The target was dynein light chain from Hexamitinae: MLKDMMTITQSDFPDDSKKIIQQIVAQAIFKNNTEKEISYSIKKQMDQQFQDHFNVVVGRHFGANLTATVERFVFAQVGTLQVLIFKSQC

The starting binder was a nanobody, numbered sequentially along its chain: QVQLQESGGGLVQAGGSLRLSCAASGSVFSFLNMGWYRQAPGKEREFVAAILSGGSTKYADSVKGRFTISRDNAKNTVYLQMNSLKPEDTAVYYCAVIDGETLEPDYWGQGTQVTVSS

In silico complex, binder last:
Amino acid sequence: MLKDMMTITQSDFPDDSKKIIQQIVAQAIFKNNTEKEISYSIKKQMDQQFQDHFNVVVGRHFGANLTATVERFVFAQVGTLQVLIFKSQC
Amino acid sequence: QVQLQESGGGLVQAGGSLRLSCAASGSVFSFLNMGWYRQAPGKEREFVAAILSGGSTKYADSVKGRFTISRDNAKNTVYLQMNSLKPEDTAVYYCAVIDGETLEPDYWGQGTQVTVSS
């Protein structure tokens, strides 16, 4: 049983993209101490990886309701952290 | 605090073997891409080997066939088995967290010295 705990709880990204996103999130958490630093690191890597412009929210307790561009939404949980990555529709 | 700790370096005769270990702290190890770089005196750090989170491996041409990278996700550990060592393998060996596509290091360990005598 793996000790590492990361679950993509909701996403419309393709499966191959989900694997890359998990790596991006893991690297950001590994090297950063604060939710703000983690979100910045995730955003930079996501924008570069997908040639796009993402919004990133990292926190422990929040609700969100949003409309995202198709195949540009992921919500993940890493222990007690929640990571929301999306591109706004518009 | 130290997030990557290398061990297993030392002095070895040419033709000998060493096994380096890198212990990682934290809860996301199995998702990380890992690698080894080395730096000889007066030279820039150079890529040695990589092991991706999915298990695929990559090697520098200078070490192919002699070095083997592996990982144990249950122990949060990456290994470098170095066989048929040459004096030109003498360097400080660094464990790193790397980008899966470019292999560029994102985070470094403190390093472990490997010295190969002729």

None of these binders was made or assayed, so all structures and effects on binding are predictions.

The first trial, Val28Asn/Phe31Tyr in the binder's CDR1 loop, was computed to be strongly unfavorable against the starting design, which served as the template. Val28 had rested on target Ala26 and hydrogen-bonded through its backbone to target Asp4, while Phe31 lay among target Asp4, Met6, Gln22 and Ala26. The variant could not be placed reliably on the target. Added polarity may have suited these packing positions poorly, but neither substitution could be blamed alone.

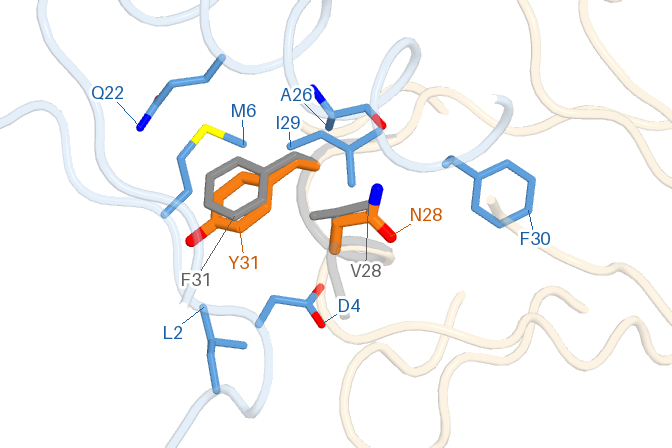
Val28Asn/Phe31Tyr is laid onto the template's pose, with old side chains gray, new ones orange, and target residues, including Asp4, Met6 and Ala26, blue. Throughout, dashed lines are the polar contacts of just the one model drawn; a bond that most other predictions lack is treated as absent in the text.

Phe31Tyr/Asp106Gly was far inferior to the template by the score. Binder Asp106, in CDR3, had formed a salt bridge with target Lys31, which glycine has no side chain to make. No dependable complex emerged, and the cost of losing that charge could not be separated from that of adding a hydroxyl to the ring at position 31.

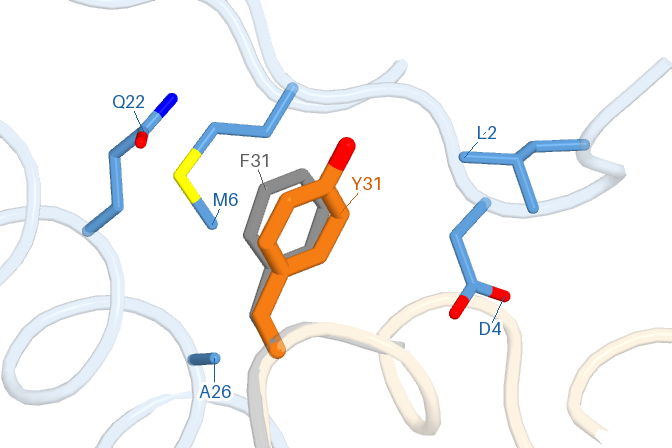
Phe31Tyr is overlaid on the template's pose near target Asp4, Met6, Gln22 and Ala26.

Next came Val28Ile/Phe31Ile, computed to be highly unfavorable. Both binder positions stayed hydrophobic, yet the model found no convincing way to seat the variant. Hydrophobicity alone therefore seemed insufficient around target Met6 and Ala26, where the flat ring of phenylalanine or the small size of valine may have mattered.

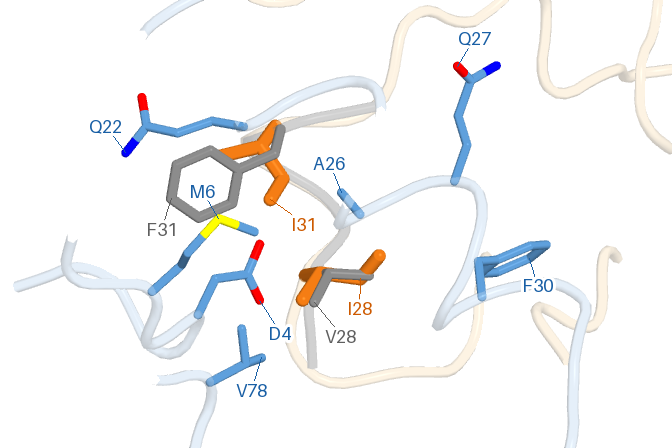
Val28Ile/Phe31Ile is superimposed on the template's pose beside target Met6, Gln22, Ala26 and Phe30.

By the score, Ser27Thr/Ile98Asn was much inferior. Binder Ser27 had only grazed target Asp4 and Met5, and Ile98 in CDR3 had made a backbone hydrogen bond to target Gln27. The variant's placement was uncertain. Since asparagine offers the same backbone groups as isoleucine, the old contacts did not explain the result.

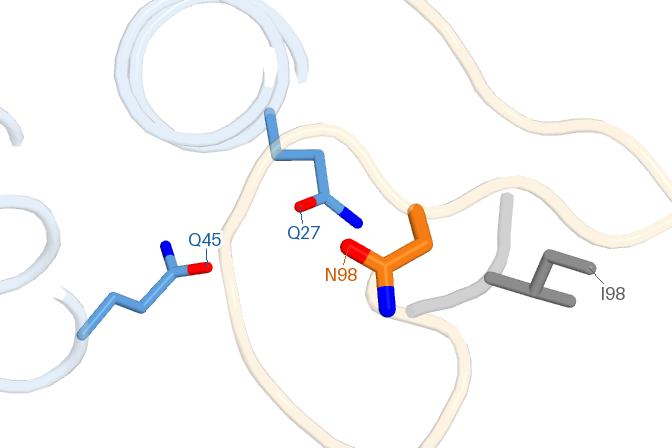
Ile98Asn is laid onto the template's pose with target Gln27 and Gln45.

The CDR3 pair Asp106Glu/Tyr107Leu was computed to be very unfavorable. Glutamate kept the charge that had paired with target Lys31 but carried it one carbon farther out, and leucine removed the ring that had leaned on target Phe30. With no trustworthy pose to inspect, altered salt bridge geometry and lost aromatic packing both remained possible causes.

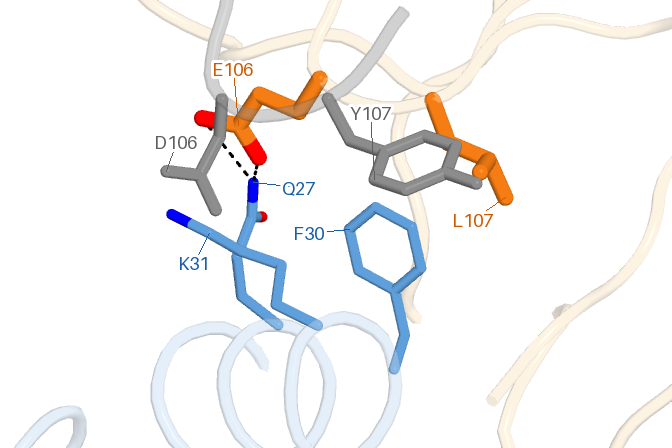
Asp106Glu/Tyr107Leu is shown with target Gln27, Phe30 and Lys31.

Gly26Ser/Phe31Gln, in CDR1, proved far inferior by the score. Binder Gly26 had only brushed target Asp4, whereas Phe31 had packed extensively. The variant had no well-defined position, plausibly because a flexible amide replaced the ring against target Met6 and Ala26, although losing glycine could also have restricted the loop.

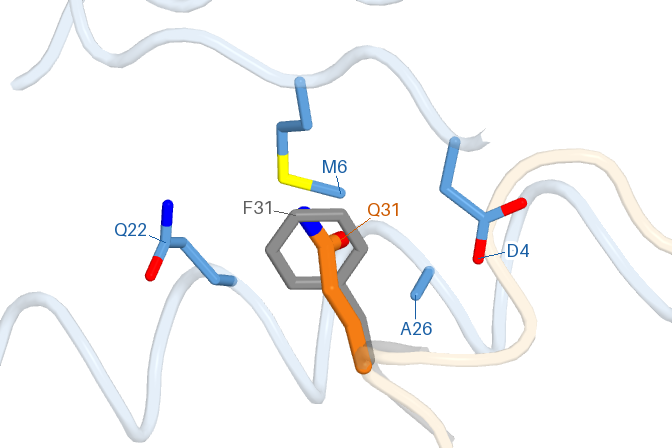
Phe31Gln is overlaid on the template's pose among target Asp4, Met6, Gln22 and Ala26.

For Phe29Arg/Ser53Asn, the computed effect was sharply unfavorable. Binder Phe29 had bonded to target Asp4 through its backbone, and Ser53 in CDR2 had hydrogen-bonded to target Gln23. No reliable arrangement was found. Arginine may have disturbed the shape of CDR1, or asparagine may have been too long for the bond that serine made.

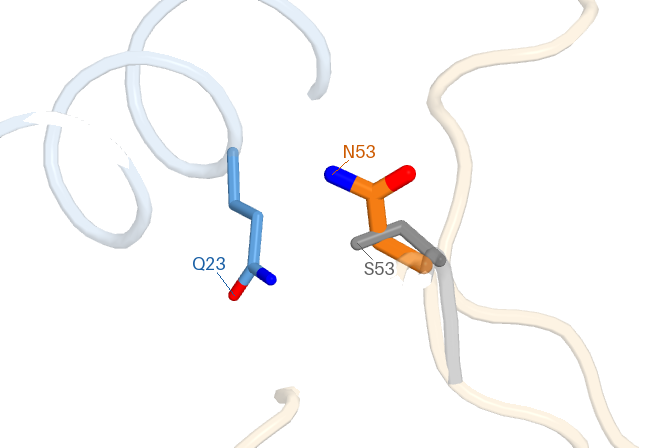
Ser53Asn is superimposed on the template's pose next to target Gln23.

Ser30Asp/Glu101Ser was computed to be favorable and became the template. Binder Ser30 had packed against and hydrogen-bonded to target Asp4, whereas Asp30 formed a salt bridge with the neighboring target Lys3. Binder Phe29 and Phe31 lost their Asp4 contacts, while Ser27 gained packing against target Lys3 and hydrogen bonds to Asp4. In CDR3, Glu101 had skimmed target Gln49, and Ser101 made no consistent contact. The new charge pair and rearranged CDR1 contacts were a plausible explanation, though neither substitution was tried alone.

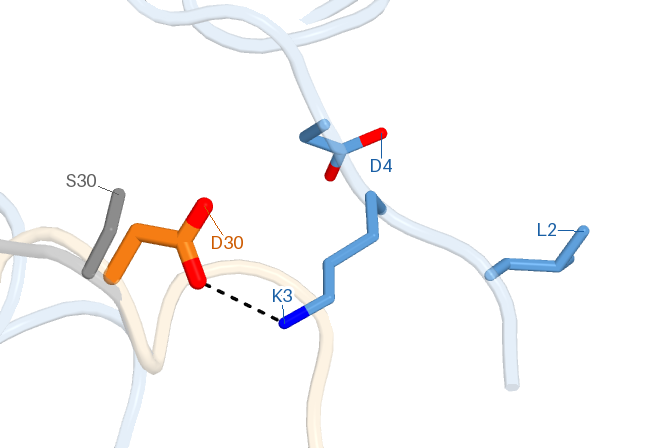
Ser30Asp is shown beside target Leu2, Lys3 and Asp4.

Against this new template, Val28Ile/Ile98Val was greatly inferior by the score. Binder Val28 had been nestled among target Ala26, Ile29 and Phe30, while Ile98 scarcely reached target Gln27. The variant could not be positioned with confidence. An extra carbon may have crowded position 28, or one fewer at position 98 may have left CDR3 less supported.

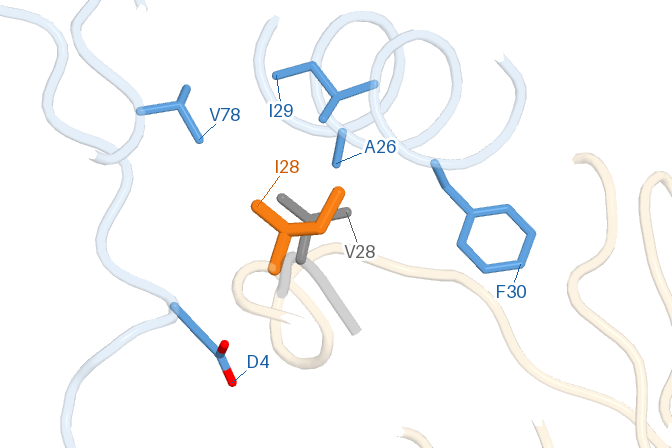
Val28Ile is shown near target Ala26, Ile29, Phe30 and Val78.

Ser27Thr/Tyr107Asp was computed to be strongly unfavorable. Threonine added a branch where binder Ser27 had met target Lys3 and Asp4, and aspartate put a charge where Tyr107 had covered target Phe30. A carboxylate is a poor partner for a phenyl face, but without a credible pose that explanation remained an inference.

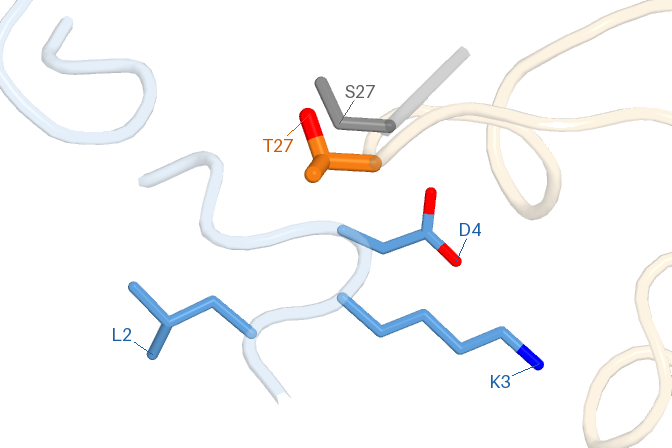
Ser27Thr appears alongside target Leu2, Lys3 and Asp4.

Ser27Pro/Ile98Leu was superior by the score, and both substitutions were carried into the template. Binder Pro27 gave up serine's contacts with target Lys3 and Asp4, and Leu98, like isoleucine, only grazed target Gln27. The gains lay farther along CDR3, where Asp99 and Ser101 packed against target Gln45 and the Gly100 backbone hydrogen-bonded to it. Meanwhile, binder Val28 lost contact with target Ile29, and binder Val97 with target Gln27. Because neither new side chain made a firm contact, the benefit was probably indirect, perhaps from proline stiffening CDR1 or leucine letting CDR3 settle differently.

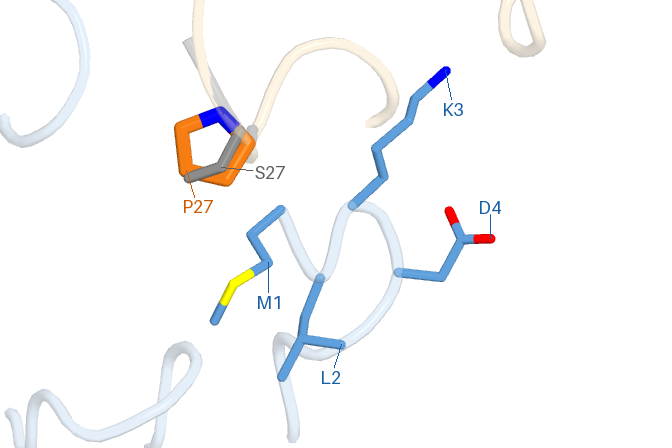
Ser27Pro is shown with target Met1, Leu2, Lys3 and Asp4.

The following trial, Phe31Tyr/Leu32Met, was computed to be highly unfavorable relative to that template. Binder Tyr31 retained the packing against target Met6, Gln22 and Ala26 and added a hydrogen bond to the Met6 backbone, while binder Pro27 gained contacts with target Lys3 and Asp4. Met32 kept leucine's contacts with target Ala26 and Phe30 but lost Gln27. That loss, or the cost of stripping water from the tyrosine hydroxyl, may have outweighed the additions, although the contacts gave no clear explanation.

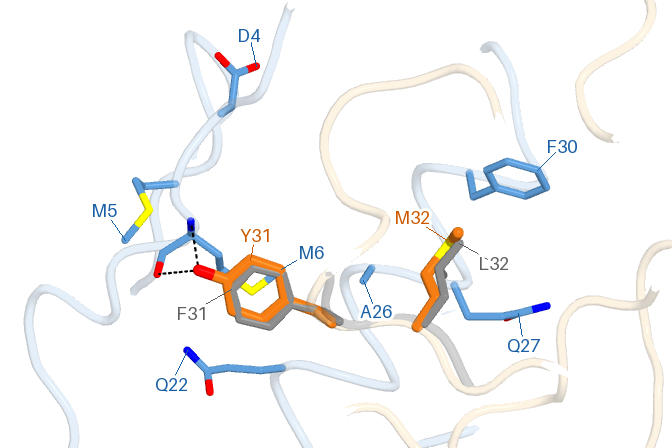
Phe31Tyr/Leu32Met is shown against target Met6, Gln22, Ala26, Gln27 and Phe30.

Leu32Asn/Ser101Gly came out far inferior by the score. Binder Leu32 had covered Ala26, Gln27 and Phe30 on a target helix, and Ser101 had packed against target Gln45 and Gln49, hydrogen-bonding to the latter. No dependable pose resulted. A polar amide on a largely nonpolar patch and the removal of a bonding hydroxyl were both likely liabilities.

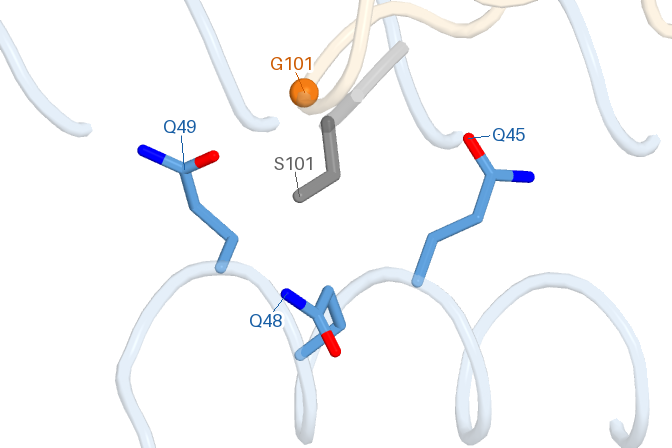
Ser101Gly is laid onto the template's pose near target Gln45, Gln48 and Gln49.

With Asp30Glu/Ser101Gly, the computed change was very unfavorable. Binder Asp30 had only marginal contact with target Lys3 in this template, and Glu30 had no lasting contact at all. Gly101 merely brushed target Ile24, Gln45 and Gln49, without serine's hydrogen bonds. The larger loss of contacts pointed toward position 101, though the trial did not isolate it.

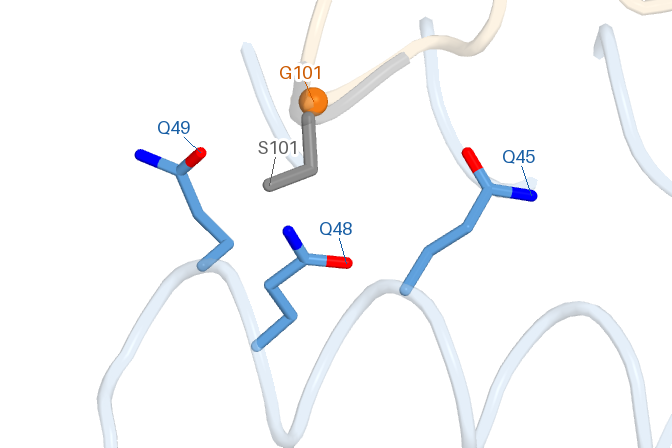
Ser101Gly is shown facing target Gln45, Gln48 and Gln49.

By the score, Leu32Trp/Gly100Asn was much inferior to the template. Binder Trp32 kept only target Phe30 of leucine's partners, and Asn100 bonded to target Gln23 and Gln27, whereas glycine had bonded to Gln45. Framework residues Gln3 and Leu4 lost their hold on target Phe30, which binder Val2 and Pro27 touched instead. The larger side chains seemed to have pushed the binder into a different, less suitable seating.

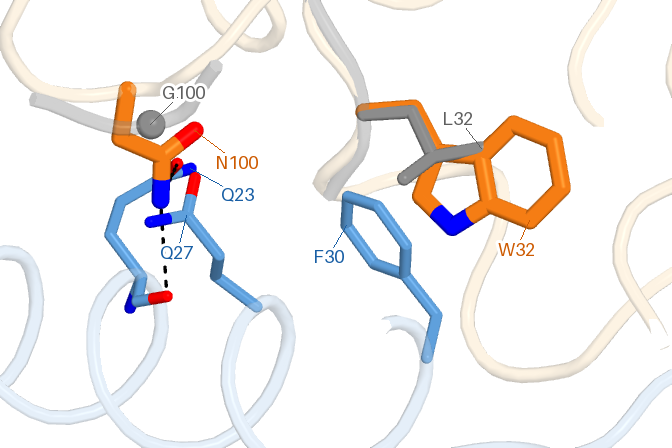
Leu32Trp/Gly100Asn is shown with target Gln23, Gln27 and Phe30, with the template laid onto the new pose.

Val28Thr/Thr102Val was computed to be sharply unfavorable. Binder Thr28 stayed against target Ala26 and added a hydrogen bond to its backbone, and Val102 packed against target Gln48, which threonine had hardly reached. However, binder Ser101 lost its hydrogen bonds to target Gln49, and binder Gln3 lost its bond to the target Phe30 backbone. The local gains apparently came at a greater cost elsewhere.

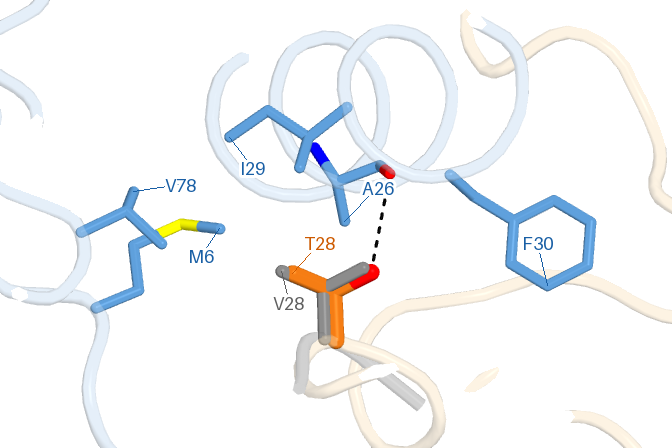
Val28Thr appears among target Met6, Ala26, Ile29 and Phe30.

The pairing Leu32Asn/Thr57Ala was greatly inferior by the score and yielded no reliable complex. Binder Thr57, in CDR2, had made no regular contact with the target. Losing leucine's nonpolar cover over target Ala26 and Phe30 was thus the likelier cause, although an effect of Ala57 within the nanobody could not be excluded.

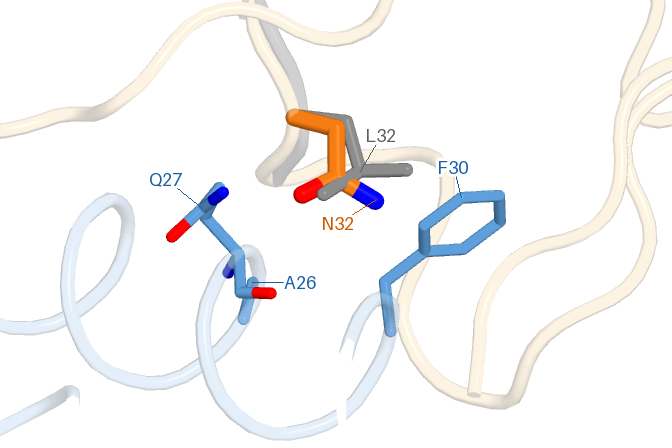
Leu32Asn is overlaid on the template's pose beside target Ala26, Gln27 and Phe30.

Leu32Ile/Leu98His was computed to be strongly unfavorable. Isoleucine moved the side-chain branch closer to the backbone where binder Leu32 had fitted the target helix, and histidine introduced a polar ring where Leu98 had skimmed target Gln27. The variant's position was unresolved, so either a poorer fit or a reshaped CDR3 could have been responsible.

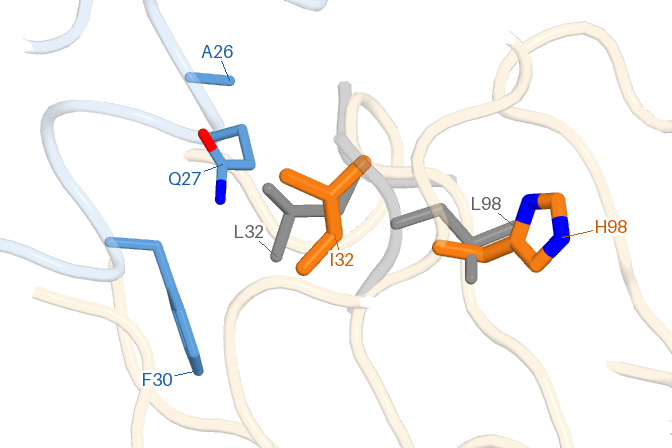
Leu32Ile/Leu98His is superimposed on the template's pose with target Ala26, Gln27 and Phe30.

Val28Asp/Gly100Tyr proved far inferior by the score. Aspartate brought a charge to the spot where binder Val28 had met target Ala26, and tyrosine added bulk where the Gly100 backbone had bonded to target Gln45. No convincing pose was obtained, which was consistent with an ill-placed charge, crowding, or both.

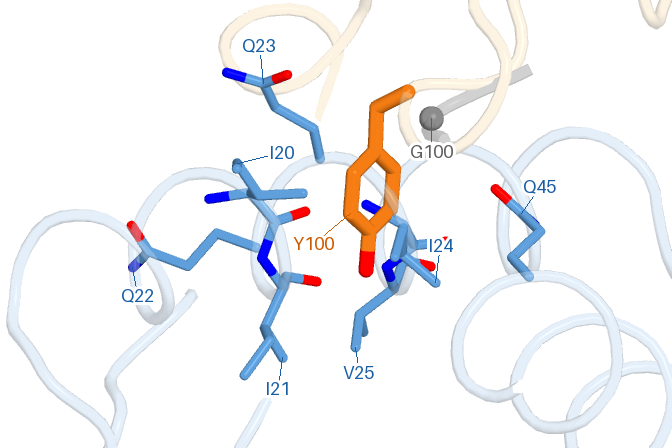
Gly100Tyr is laid onto the template's pose near target Ile20, Gln23, Ile24 and Gln45.

The best design overall carried Ser27Pro/Ser30Asp/Ile98Leu/Glu101Ser. It was far superior to the start by the score, and its interface was predicted with moderate confidence.

Its sequence was: QVQLQESGGGLVQAGGSLRLSCAASGPVFDFLNMGWYRQAPGKEREFVAAILSGGSTKYADSVKGRFTISRDNAKNTVYLQMNSLKPEDTAVYYCAVLDGSTLEPDYWGQGTQVTVSS

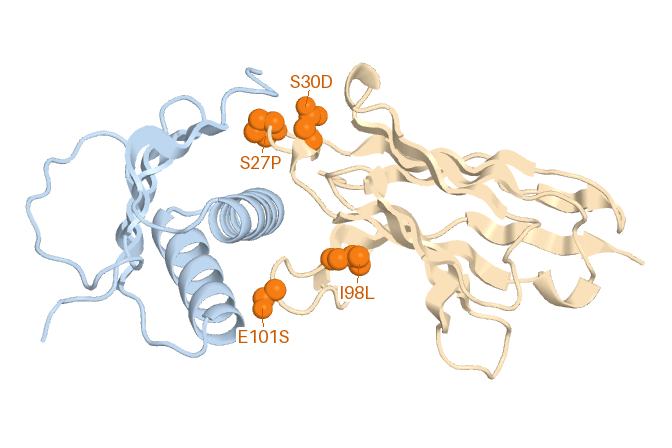
The final complex is shown with the target pale blue, the binder pale orange, and the side chains of Ser27Pro/Ser30Asp/Ile98Leu/Glu101Ser as orange spheres.

The predictions favored a binder that covered the target's helical patch around Ala26 and Phe30 with closely fitting, mostly nonpolar side chains. That meant a compact valine at binder position 28, phenylalanine at 31 reaching target Met6 and Gln22, and leucine at 32. An aromatic Tyr107 joined binder Gln3, Leu4 and Val97 around target Phe30. Polar partners completed the site: binder Asn33 and Ser53 for target Gln23, binder Asp106 for target Gln27 and Lys31, and framework Asn73 and Asn76 for target Lys3.

In CDR3, the predictions favored a small Gly100 and a hydrogen-bonding Ser101, which together with Asp99 met the target surface at Gln45 and Gln49. Binder Pro27, Asp30 and Leu98 made little direct contact in the end and may have helped by shaping the loops. Since all substitutions came in pairs, each individual preference remained tentative. Within that limit, the predictions argued against adding polarity at binder positions 28, 31 and 32, changing their shapes even conservatively, enlarging Gly100, or giving up the Ser101 hydroxyl, the short acidic side chain of Asp106 or the Tyr107 ring.